Interviewer: The target is a bacterial EAL domain-containing protein: MRKYLNVYTSEEERLRYAINQGYIVPYYQPLVNGKTGEIYGVEILARWQNSTTPSRSPAEFIPLAERTGLIIPLTRSLMAQVNAQMRPLFSKLPYWFHIGLN

The starting nanobody, numbered sequentially along its chain, is: QVQLVESGGGMVQPGGSLRLSCAASGFTSDGVFLSWVRRAPGKGPEWVSTINWLQGGTSYADSVKGRFTISRDNAKNTLYLQMNSLKPEDTALYYCTAQDLANLALSGSGYRYWGQGTQVTVSS

Predicted starting complex, target first:
């Protein structure tokens, strides 16, 4: 039964499923001073893990999320994961430390 | 305690490749970033690349983008720098260094832990 489910599923339905299952995860890219390499922040990016097809890039699924309104639940899911993973550390950082959301 | 030990430096012709390693151990925080920094003869330190030790998020200096790849092997606690399409300008002493976000509030900035460096020489 499972083998036949994906024949007619739209990209929107695949993205909704991935958001609901927590397969869209936060990825913390360091922001660094280009001369010294000193870290002044992180950029939080969305990444689609556990895909069986070539990795879906944010360049493909973010515009889809925006067109469909899925960007709202996607962002909500990312923020919840970030809070659960990193709140203890982020709450201790200096006020100038930049935390950006893509 | 944190320990960083570089290896893999050597002499290579322009256009060649080299892989640097940094054995990295002793971290107790989730907020550690490891970097490669290089110092060419007669120049100050130049940042090359940084990786989020736990999650693998990366950043690169413009001068090395597309040619160098920073990575890590969780099983071996080892940081790598794969250097391709090497140029004479890449000749430098390459250091592995670490910053820990848990200590940022205490120190304000800067690299806290340093290895001894490994020499890369690119010449004909």
């Amino acid at each position: 039964m499972r083998k036949y489910l994906n024949v007619y599923t739209s990209e929107e339905e695949r993205l909704r499923y991935a958001i609901n299952q927590g397969y869209i995860v936060p990825y913390y890219q360091p922001l660094v001073n280009g001369k010294t390499g000193e870290i002044y922040g992180v950029e939080i990016l969305a990444r689609w893990q556990n895909s069986t097809t070539p990795s879906r890039s944010p360049a493909e699924f973010i515009p889809l999320a925006e067109r469909t309104g899925l960007i709202i639940p996607l962002t909500r899911s990312l923020m919840a994961q970030v809070n659960a993973q990193m709140r203890p550390l982020f709450s201790k950082l200096p006020y100038w430390f930049h935390i950006g959301l893509n | 305690q944190v320990q960083l030990v570089e290896s893999g430096g050597g002499m290579v012709q322009p256009g060649g490749s080299l892989r640097l390693s940094c054995a990295a151990s002793g971290f107790t925080s989730d907020g550690v970033f490891l970097s490669w920094v290089r110092r060419a003869p007669g120049k100050g330190p130049e940042w090359v690349s940084t990786i989020n030790w736990l999650q693998g998020g990366t950043s690169y200096a413009d001068s090395v983008k597309g040619r160098f790849t920073i990575s890590r092997d969780n099983a071996k606690n080892t940081l790598y720098l794969q250097m391709n399409s090497l140029k004479p300008e890449d000749t430098a002493l390459y250091y592995c260094t670490a910053q820990d976000l848990a200590n940022l509030a205490l120190s304000g900035s800067g690299y806290r832990y340093w290895g001894q460096g490994t020499q890369v020489t690119v010449s004909s």

Designer: All structures and binding effects here are computed rather than measured, so they may be mistaken.

Interviewer: What happens with N52D, G57S and N103L in the nanobody?

Designer: The variant comes out behind in the prediction. Asn52 hydrogen-bonds to the backbone of target Tyr28, whereas Asp52 only brushes that residue, perhaps because a carboxylate cannot donate a hydrogen bond. Ser57 adds little, position 103 stays off the target, and binder Gln55 and Ser59 also lose bonds. The starting design remains the parent.

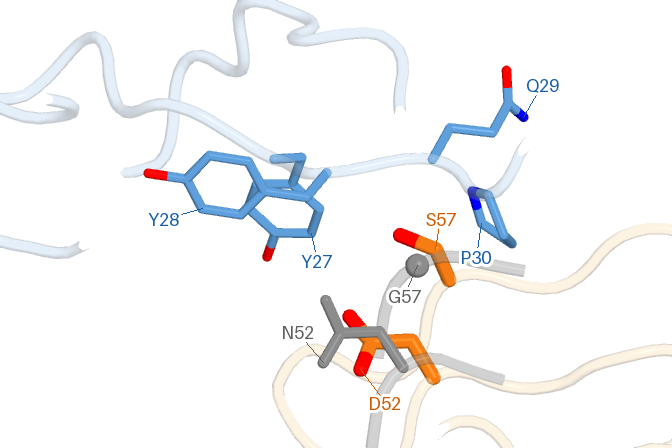
G57S and N52D beside target Tyr27 to Pro30, with old side chains gray, new ones orange and target residues blue. Throughout, dashed lines are the polar contacts of just the one model drawn; a bond that most other predictions lack is treated as absent in the text.

Interviewer: How about G31W, Q55N and L106P?

Designer: Together they are predicted to improve binding. Gly31 hardly reaches target Leu89, while Trp31 lies against Tyr28, Gln85, Met86 and Leu89. Asn55 keeps the hydrogen bonds to the target backbone at Pro26 and Tyr28, and the Pro106 backbone gains one with target Trp96. Covering a largely hydrophobic patch with an indole plausibly helps, though no replacement is isolated. This becomes the parent.

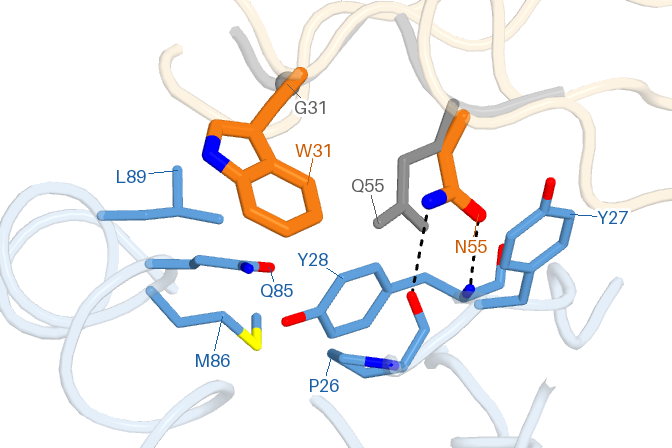
Q55N and G31W with target Pro26, Tyr28, Gln85, Met86 and Leu89.

Interviewer: And W31Q, T50M and L101S?

Designer: They are predicted to destabilize the complex severely, and no reliable arrangement emerges. In the parent, Trp31 covers its patch, Thr50 meets target Pro30 and Val32, and Leu101 meets target Leu89 and Phe97. Making two of those side chains polar probably sacrifices hydrophobic burial.

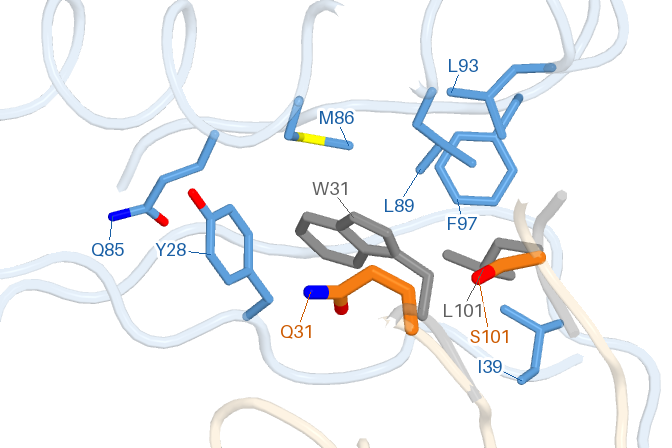
L101S and W31Q laid onto the parent's pose, near target Tyr28, Met86, Leu89 and Phe97.

Interviewer: What do G57I, S107A and S109R do?

Designer: Predicted binding is about unchanged, so the parent stays. Ile57 rests against target Tyr27, Gln29 and Leu45, where glycine offers little, but binder Asn55, Ser59 and Pro106 lose hydrogen bonds. Gains and losses may cancel. Ala107 and Arg109 have little or no contact.

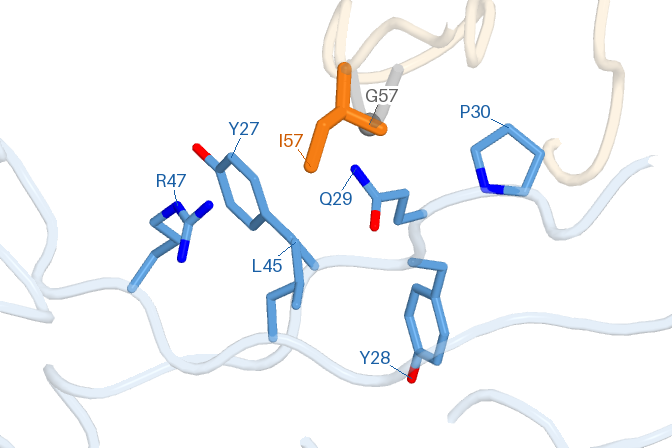
G57I beside target Tyr27, Gln29 and Leu45.

Interviewer: What about T50Q, T58P and G110R?

Designer: That variant comes out far behind in the prediction and cannot be placed with confidence. The parent's Thr58 and Gly110 use their backbones to bond with target Gln29 and Glu38, respectively. Proline lacks an amide hydrogen and arginine is less accommodating than glycine, so either might disturb those bonds, while Gln50 may be too long.

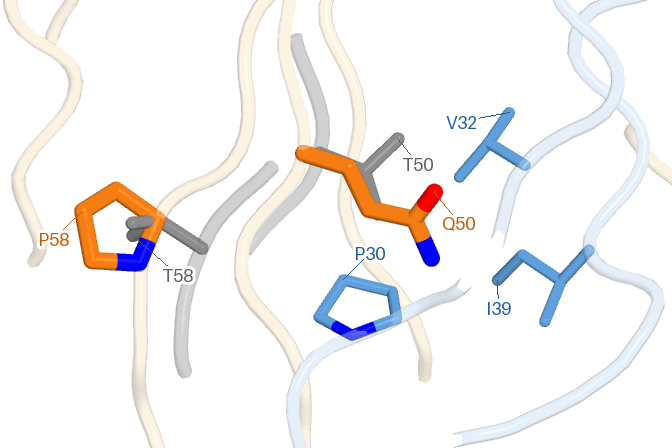
T50Q and T58P laid onto the parent's pose, with target Pro30, Val32 and Ile39.

Interviewer: And T50E with L101W?

Designer: The pair is predicted to impair binding sharply, leaving no dependable pose. Glu50 would bring a charge to the nonpolar target residues Pro30 and Val32, and Trp101 may overfill the space leucine occupies by target Leu89 and Phe97.

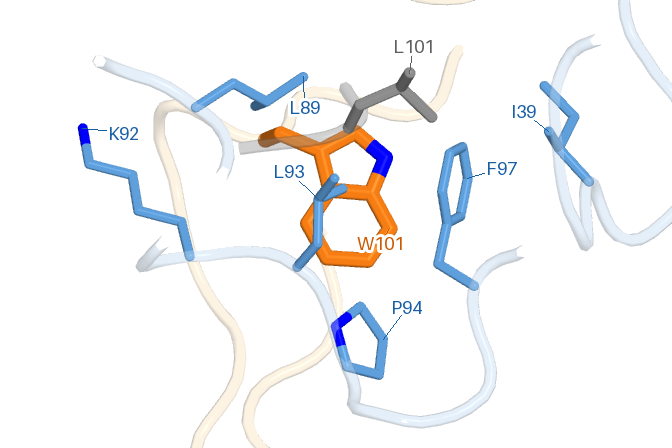
L101W laid onto the parent's pose, among target Ile39, Leu89, Leu93 and Phe97.

Interviewer: How do G57R and A102L fare?

Designer: They are predicted to diminish binding greatly. The parent's Gly57 skims target Tyr28 to Pro30, and its Ala102 skims target Leu89 and Lys92. Larger residues might crowd these spots, but without a trustworthy structure the cause stays open.

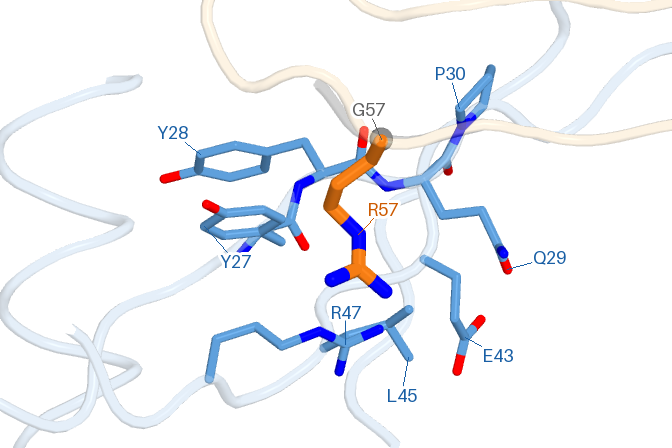
G57R laid onto the parent's pose, near target Tyr27, Gln29, Glu43 and Arg47.

Interviewer: What follows from N55Y, S59F and Y111R?

Designer: These replacements are predicted to impair binding. The old side chains all hydrogen-bond to the target backbone: Asn55 at Pro26 and Tyr28, Ser59 at Pro30, and Tyr111 at Gly37. Tyr55 instead leans on target Tyr28 and Gln85, Phe59 covers target Tyr28 to Pro30, and Arg111 finds no lasting partner. New bonds form elsewhere, but apparently do not repay the losses.

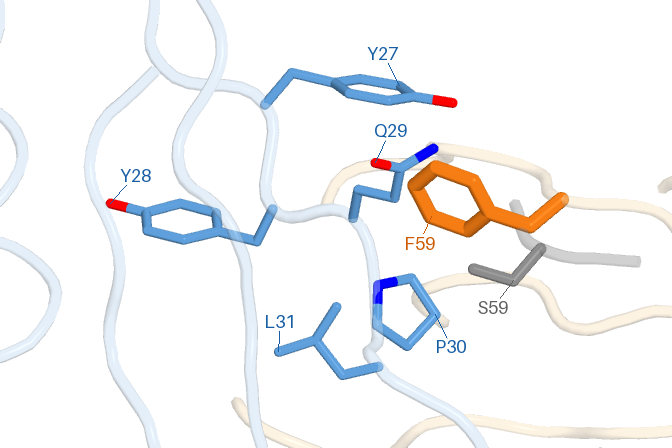
S59F alongside target Tyr28, Gln29 and Pro30.

Interviewer: And F33V with N55F?

Designer: This pair falls far behind in the prediction, with no credible placement. Valine probably cannot fill the space Phe33 takes against target Pro30, Ile39 and Val42, and phenylalanine cannot make the side-chain hydrogen bonds of binder Asn55.

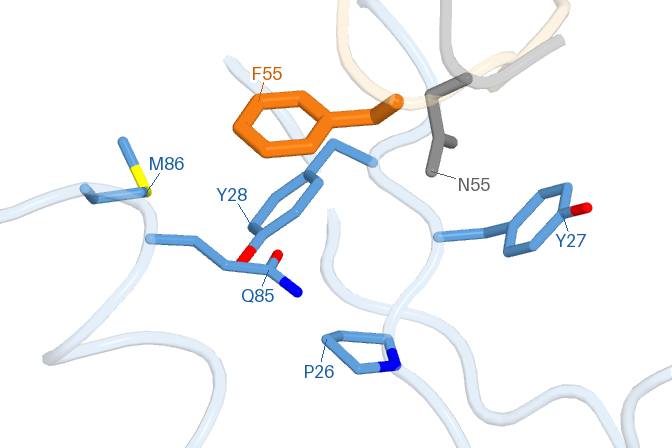
N55F near target Pro26, Tyr27, Tyr28 and Gln85.

Interviewer: What about T58I and S109R?

Designer: They come out roughly level in the prediction and are not kept. Ile58 retains the bond to target Gln29, which makes sense because it uses the binder's backbone. Arg109, like serine, only grazes target Glu38, despite their opposite charges.

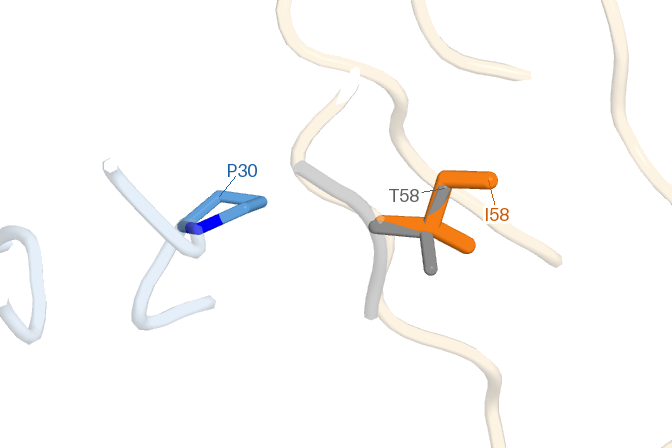
T58I beside target Pro30.

Interviewer: How does the round with W31R, F33E and S59L go?

Designer: It is predicted to destabilize the complex badly, and the pose is uncertain. Charged side chains replace the aromatics covering target Met86, Leu89, Pro30 and Ile39, where burying charge is probably costly. Leu59 also lacks the hydroxyl that bonds to the backbone of target Pro30.

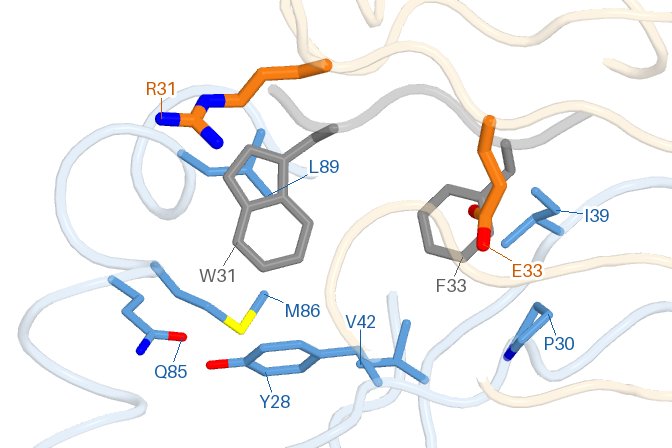
W31R and F33E laid onto the parent's pose, with target Pro30, Ile39, Met86 and Leu89.

Interviewer: And G57R, G110N and Y111N?

Designer: Binding is predicted to diminish steeply, with no convincing complex. The parent's Gly110 and Tyr111 bond to the target loop at Glu38 and Gly37, and the asparagines may disrupt that hold. Arg57 again accompanies a large setback, though again not alone.

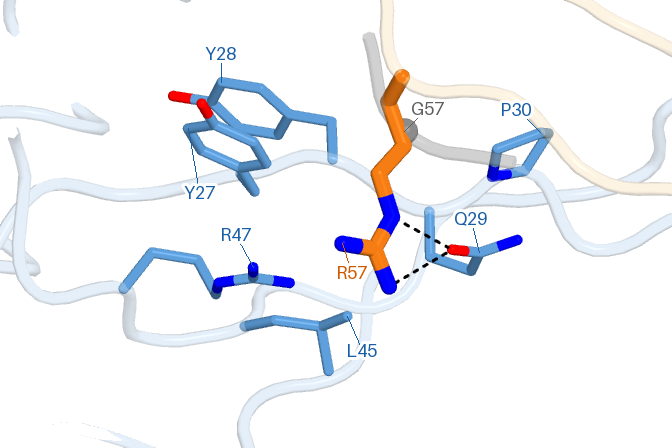
G57R with target Tyr27, Gln29, Leu45 and Arg47.

Interviewer: What do T50Y and G108Y give?

Designer: They come out well behind in the prediction, without a settled pose. Thr50 already touches target Pro30 and Val32, and Gly108 lies close to target Glu38 and Trp96, so there may be no room for a ring at one or both sites.

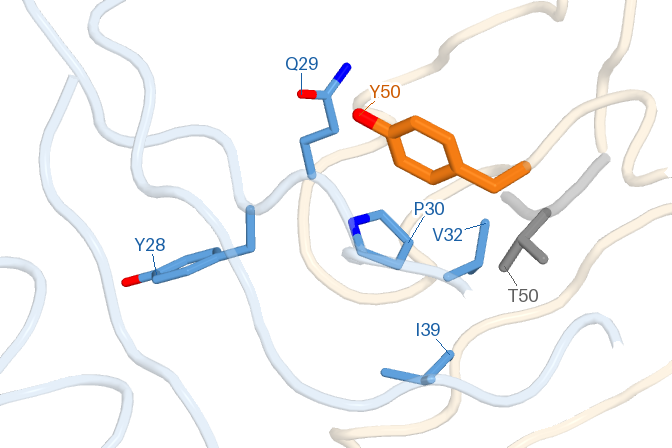
T50Y near target Pro30, Val32 and Ile39.

Interviewer: How about F33W and G57L?

Designer: The two are predicted to impair binding heavily. Trp33 keeps target Pro30 and Ile39 but trades Val42 for Tyr28, while Leu57 reaches target Tyr27 and Gln29. Meanwhile binder Asn52 and Asn55 lose hydrogen bonds, and Thr50 leaves target Val32. The added bulk may push its neighbors out of register.

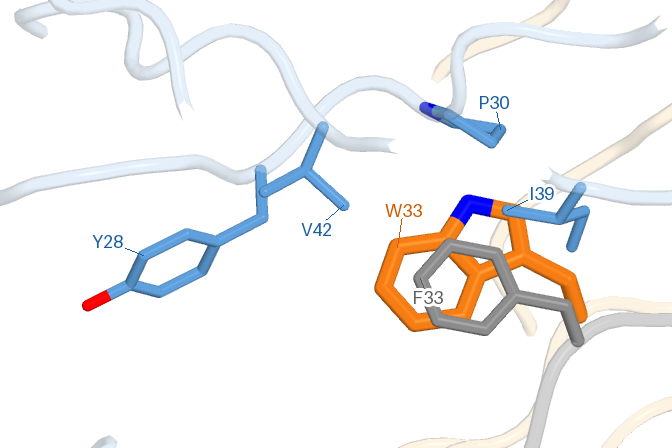
F33W among target Tyr28, Pro30, Ile39 and Val42.

Interviewer: And G57I, Q99S and A102Y?

Designer: This set is predicted to destabilize the complex greatly. Ile57 gains contact around target Tyr27 and Leu45, and Tyr102 with target Leu89 and Lys92, but Ser99 nearly loses glutamine's contact with target Ile39. Since Ile57 appears in an earlier neutral round, suspicion leans toward the other two replacements.

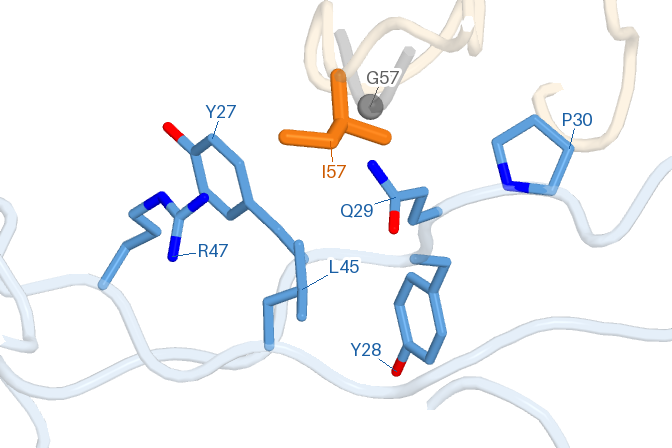
G57I with target Tyr27, Tyr28, Gln29 and Leu45.

Interviewer: What happens with N55Q and A105G?

Designer: They are predicted to boost binding, and both pass into the new parent. Gln55 keeps the bonds to the target backbone and touches Tyr28 as well as Tyr27. Gly105, like alanine, only skims the region around target Pro94. Binder Arg112 gains contact with target Gly37, while Pro106 loses its bond. Which replacement matters is unclear.

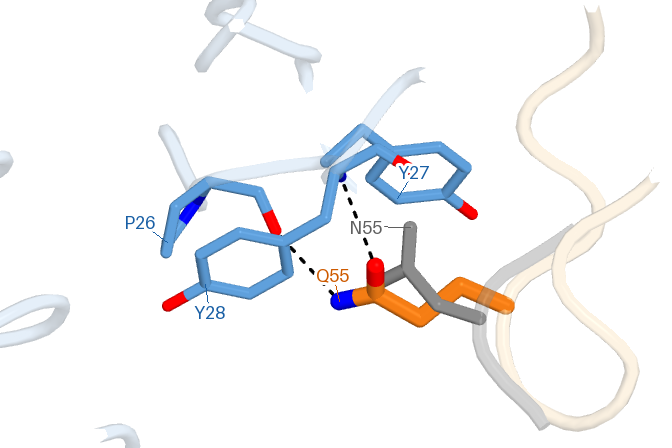
N55Q beside target Pro26, Tyr27 and Tyr28.

Interviewer: What about N52H, W53R and Q55N?

Designer: The variant comes out ahead in the prediction and becomes the parent. His52 rests against target Tyr28 in place of asparagine's hydrogen bond, Asn55 preserves glutamine's contacts, and position 53 stays unengaged. Binder Trp31 gains a bond to the backbone of target Gln85, Leu101 reaches target Ile39, and Pro106 regains its bond, although Thr50 and Arg112 lose contacts. With position 55 switching back, either amide seems acceptable there.

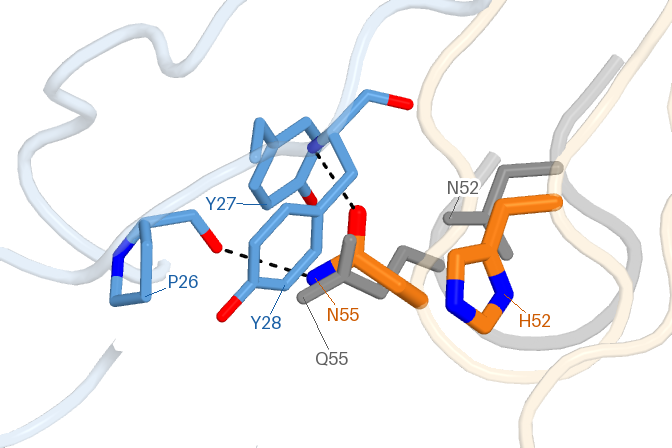
Q55N and N52H beside target Pro26, Tyr27 and Tyr28.

Interviewer: And T50W, H52N and L101V?

Designer: They are predicted to diminish binding drastically, and no pose is reliable. Earlier parents accommodate Asn52, so likelier causes are Trp50 crowding target Pro30 or the shorter Val101 withdrawing from target Ile39, Leu89 and Phe97.

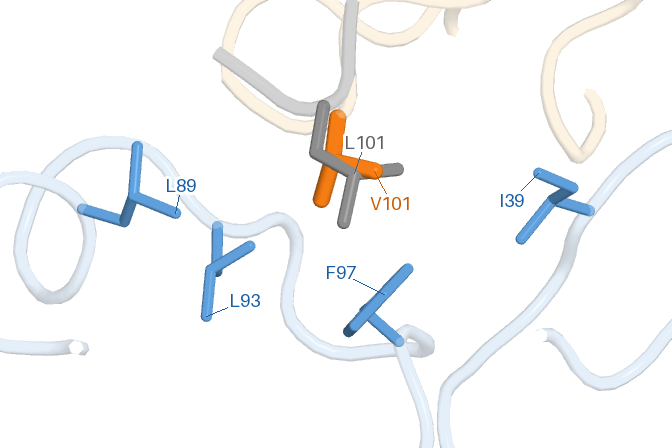
L101V among target Ile39, Leu89, Leu93 and Phe97.

Interviewer: How do G57Q and T58D fare?

Designer: The prediction puts them far behind the parent. Gln57 lies along target Tyr27 to Gln29 and bonds to Arg47, but Asp58 loses the backbone bond to target Gln29. Binder Asn55 and Ser59 also lose bonds to that strand, which suggests that the new contacts cannot make up for a disturbed alignment.

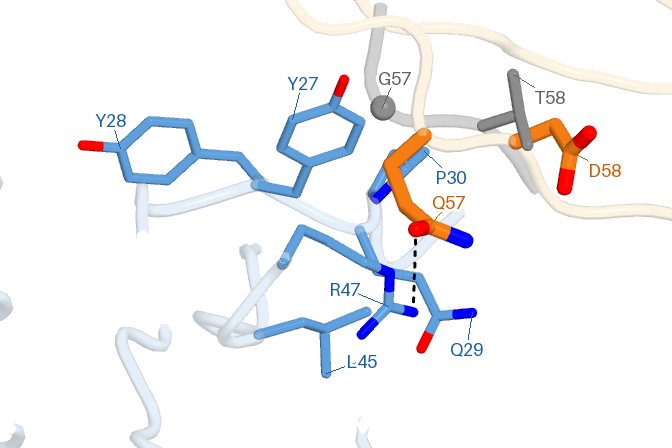
G57Q and T58D with target Tyr27 to Pro30 and Arg47.

Interviewer: Which design is best overall?

Designer: The one carrying G31W, N52H, W53R, Q55N, A105G and L106P. It comes out far ahead of the start in the prediction, with a confidently modelled interface: QVQLVESGGGMVQPGGSLRLSCAASGFTSDWVFLSWVRRAPGKGPEWVSTIHRLNGGTSYADSVKGRFTISRDNAKNTLYLQMNSLKPEDTALYYCTAQDLANLGPSGSGYRYWGQGTQVTVSS

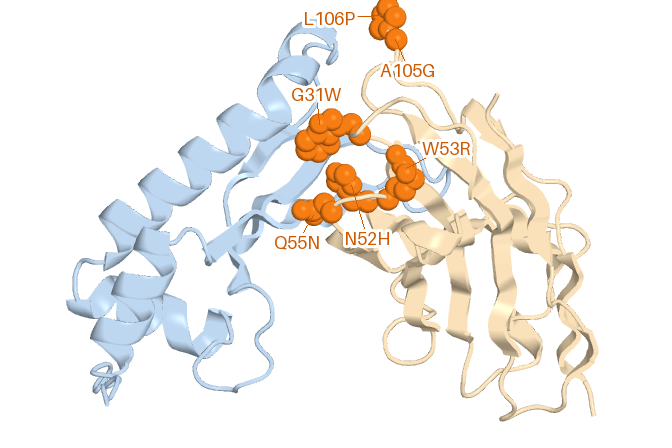
The whole final complex, with the target pale blue, the binder pale orange and side chains that differ from the start as orange spheres.

Interviewer: So what does this target want from a binder?

Designer: The predictions favor a hydrophobic center: Trp31 on target Tyr28, Met86 and Leu89, Phe33 on target Pro30 and Ile39, Trp47 by target Val32, and Leu101 and Leu104 around target Phe97. Along the target strand from Pro26 to Pro30, they favor binder His52 for packing, with hydrogen bonds from an amide at 55, the backbone at 58 and a small hydroxyl at 59. Binder Gln99, Pro106 and Tyr111 hold the target loops at Ile39, Trp96 and Gly37.

Because the replacements come in groups, the warnings are inferences. The predictions disfavor anything larger than threonine at binder position 50, polar or charged residues in the hydrophobic center, resizing Phe33 or Leu101, and aromatics at 55. Enlarging Gly57 never comes out ahead, so extra contact there seems not worth disturbing the hydrogen bonds to the target strand.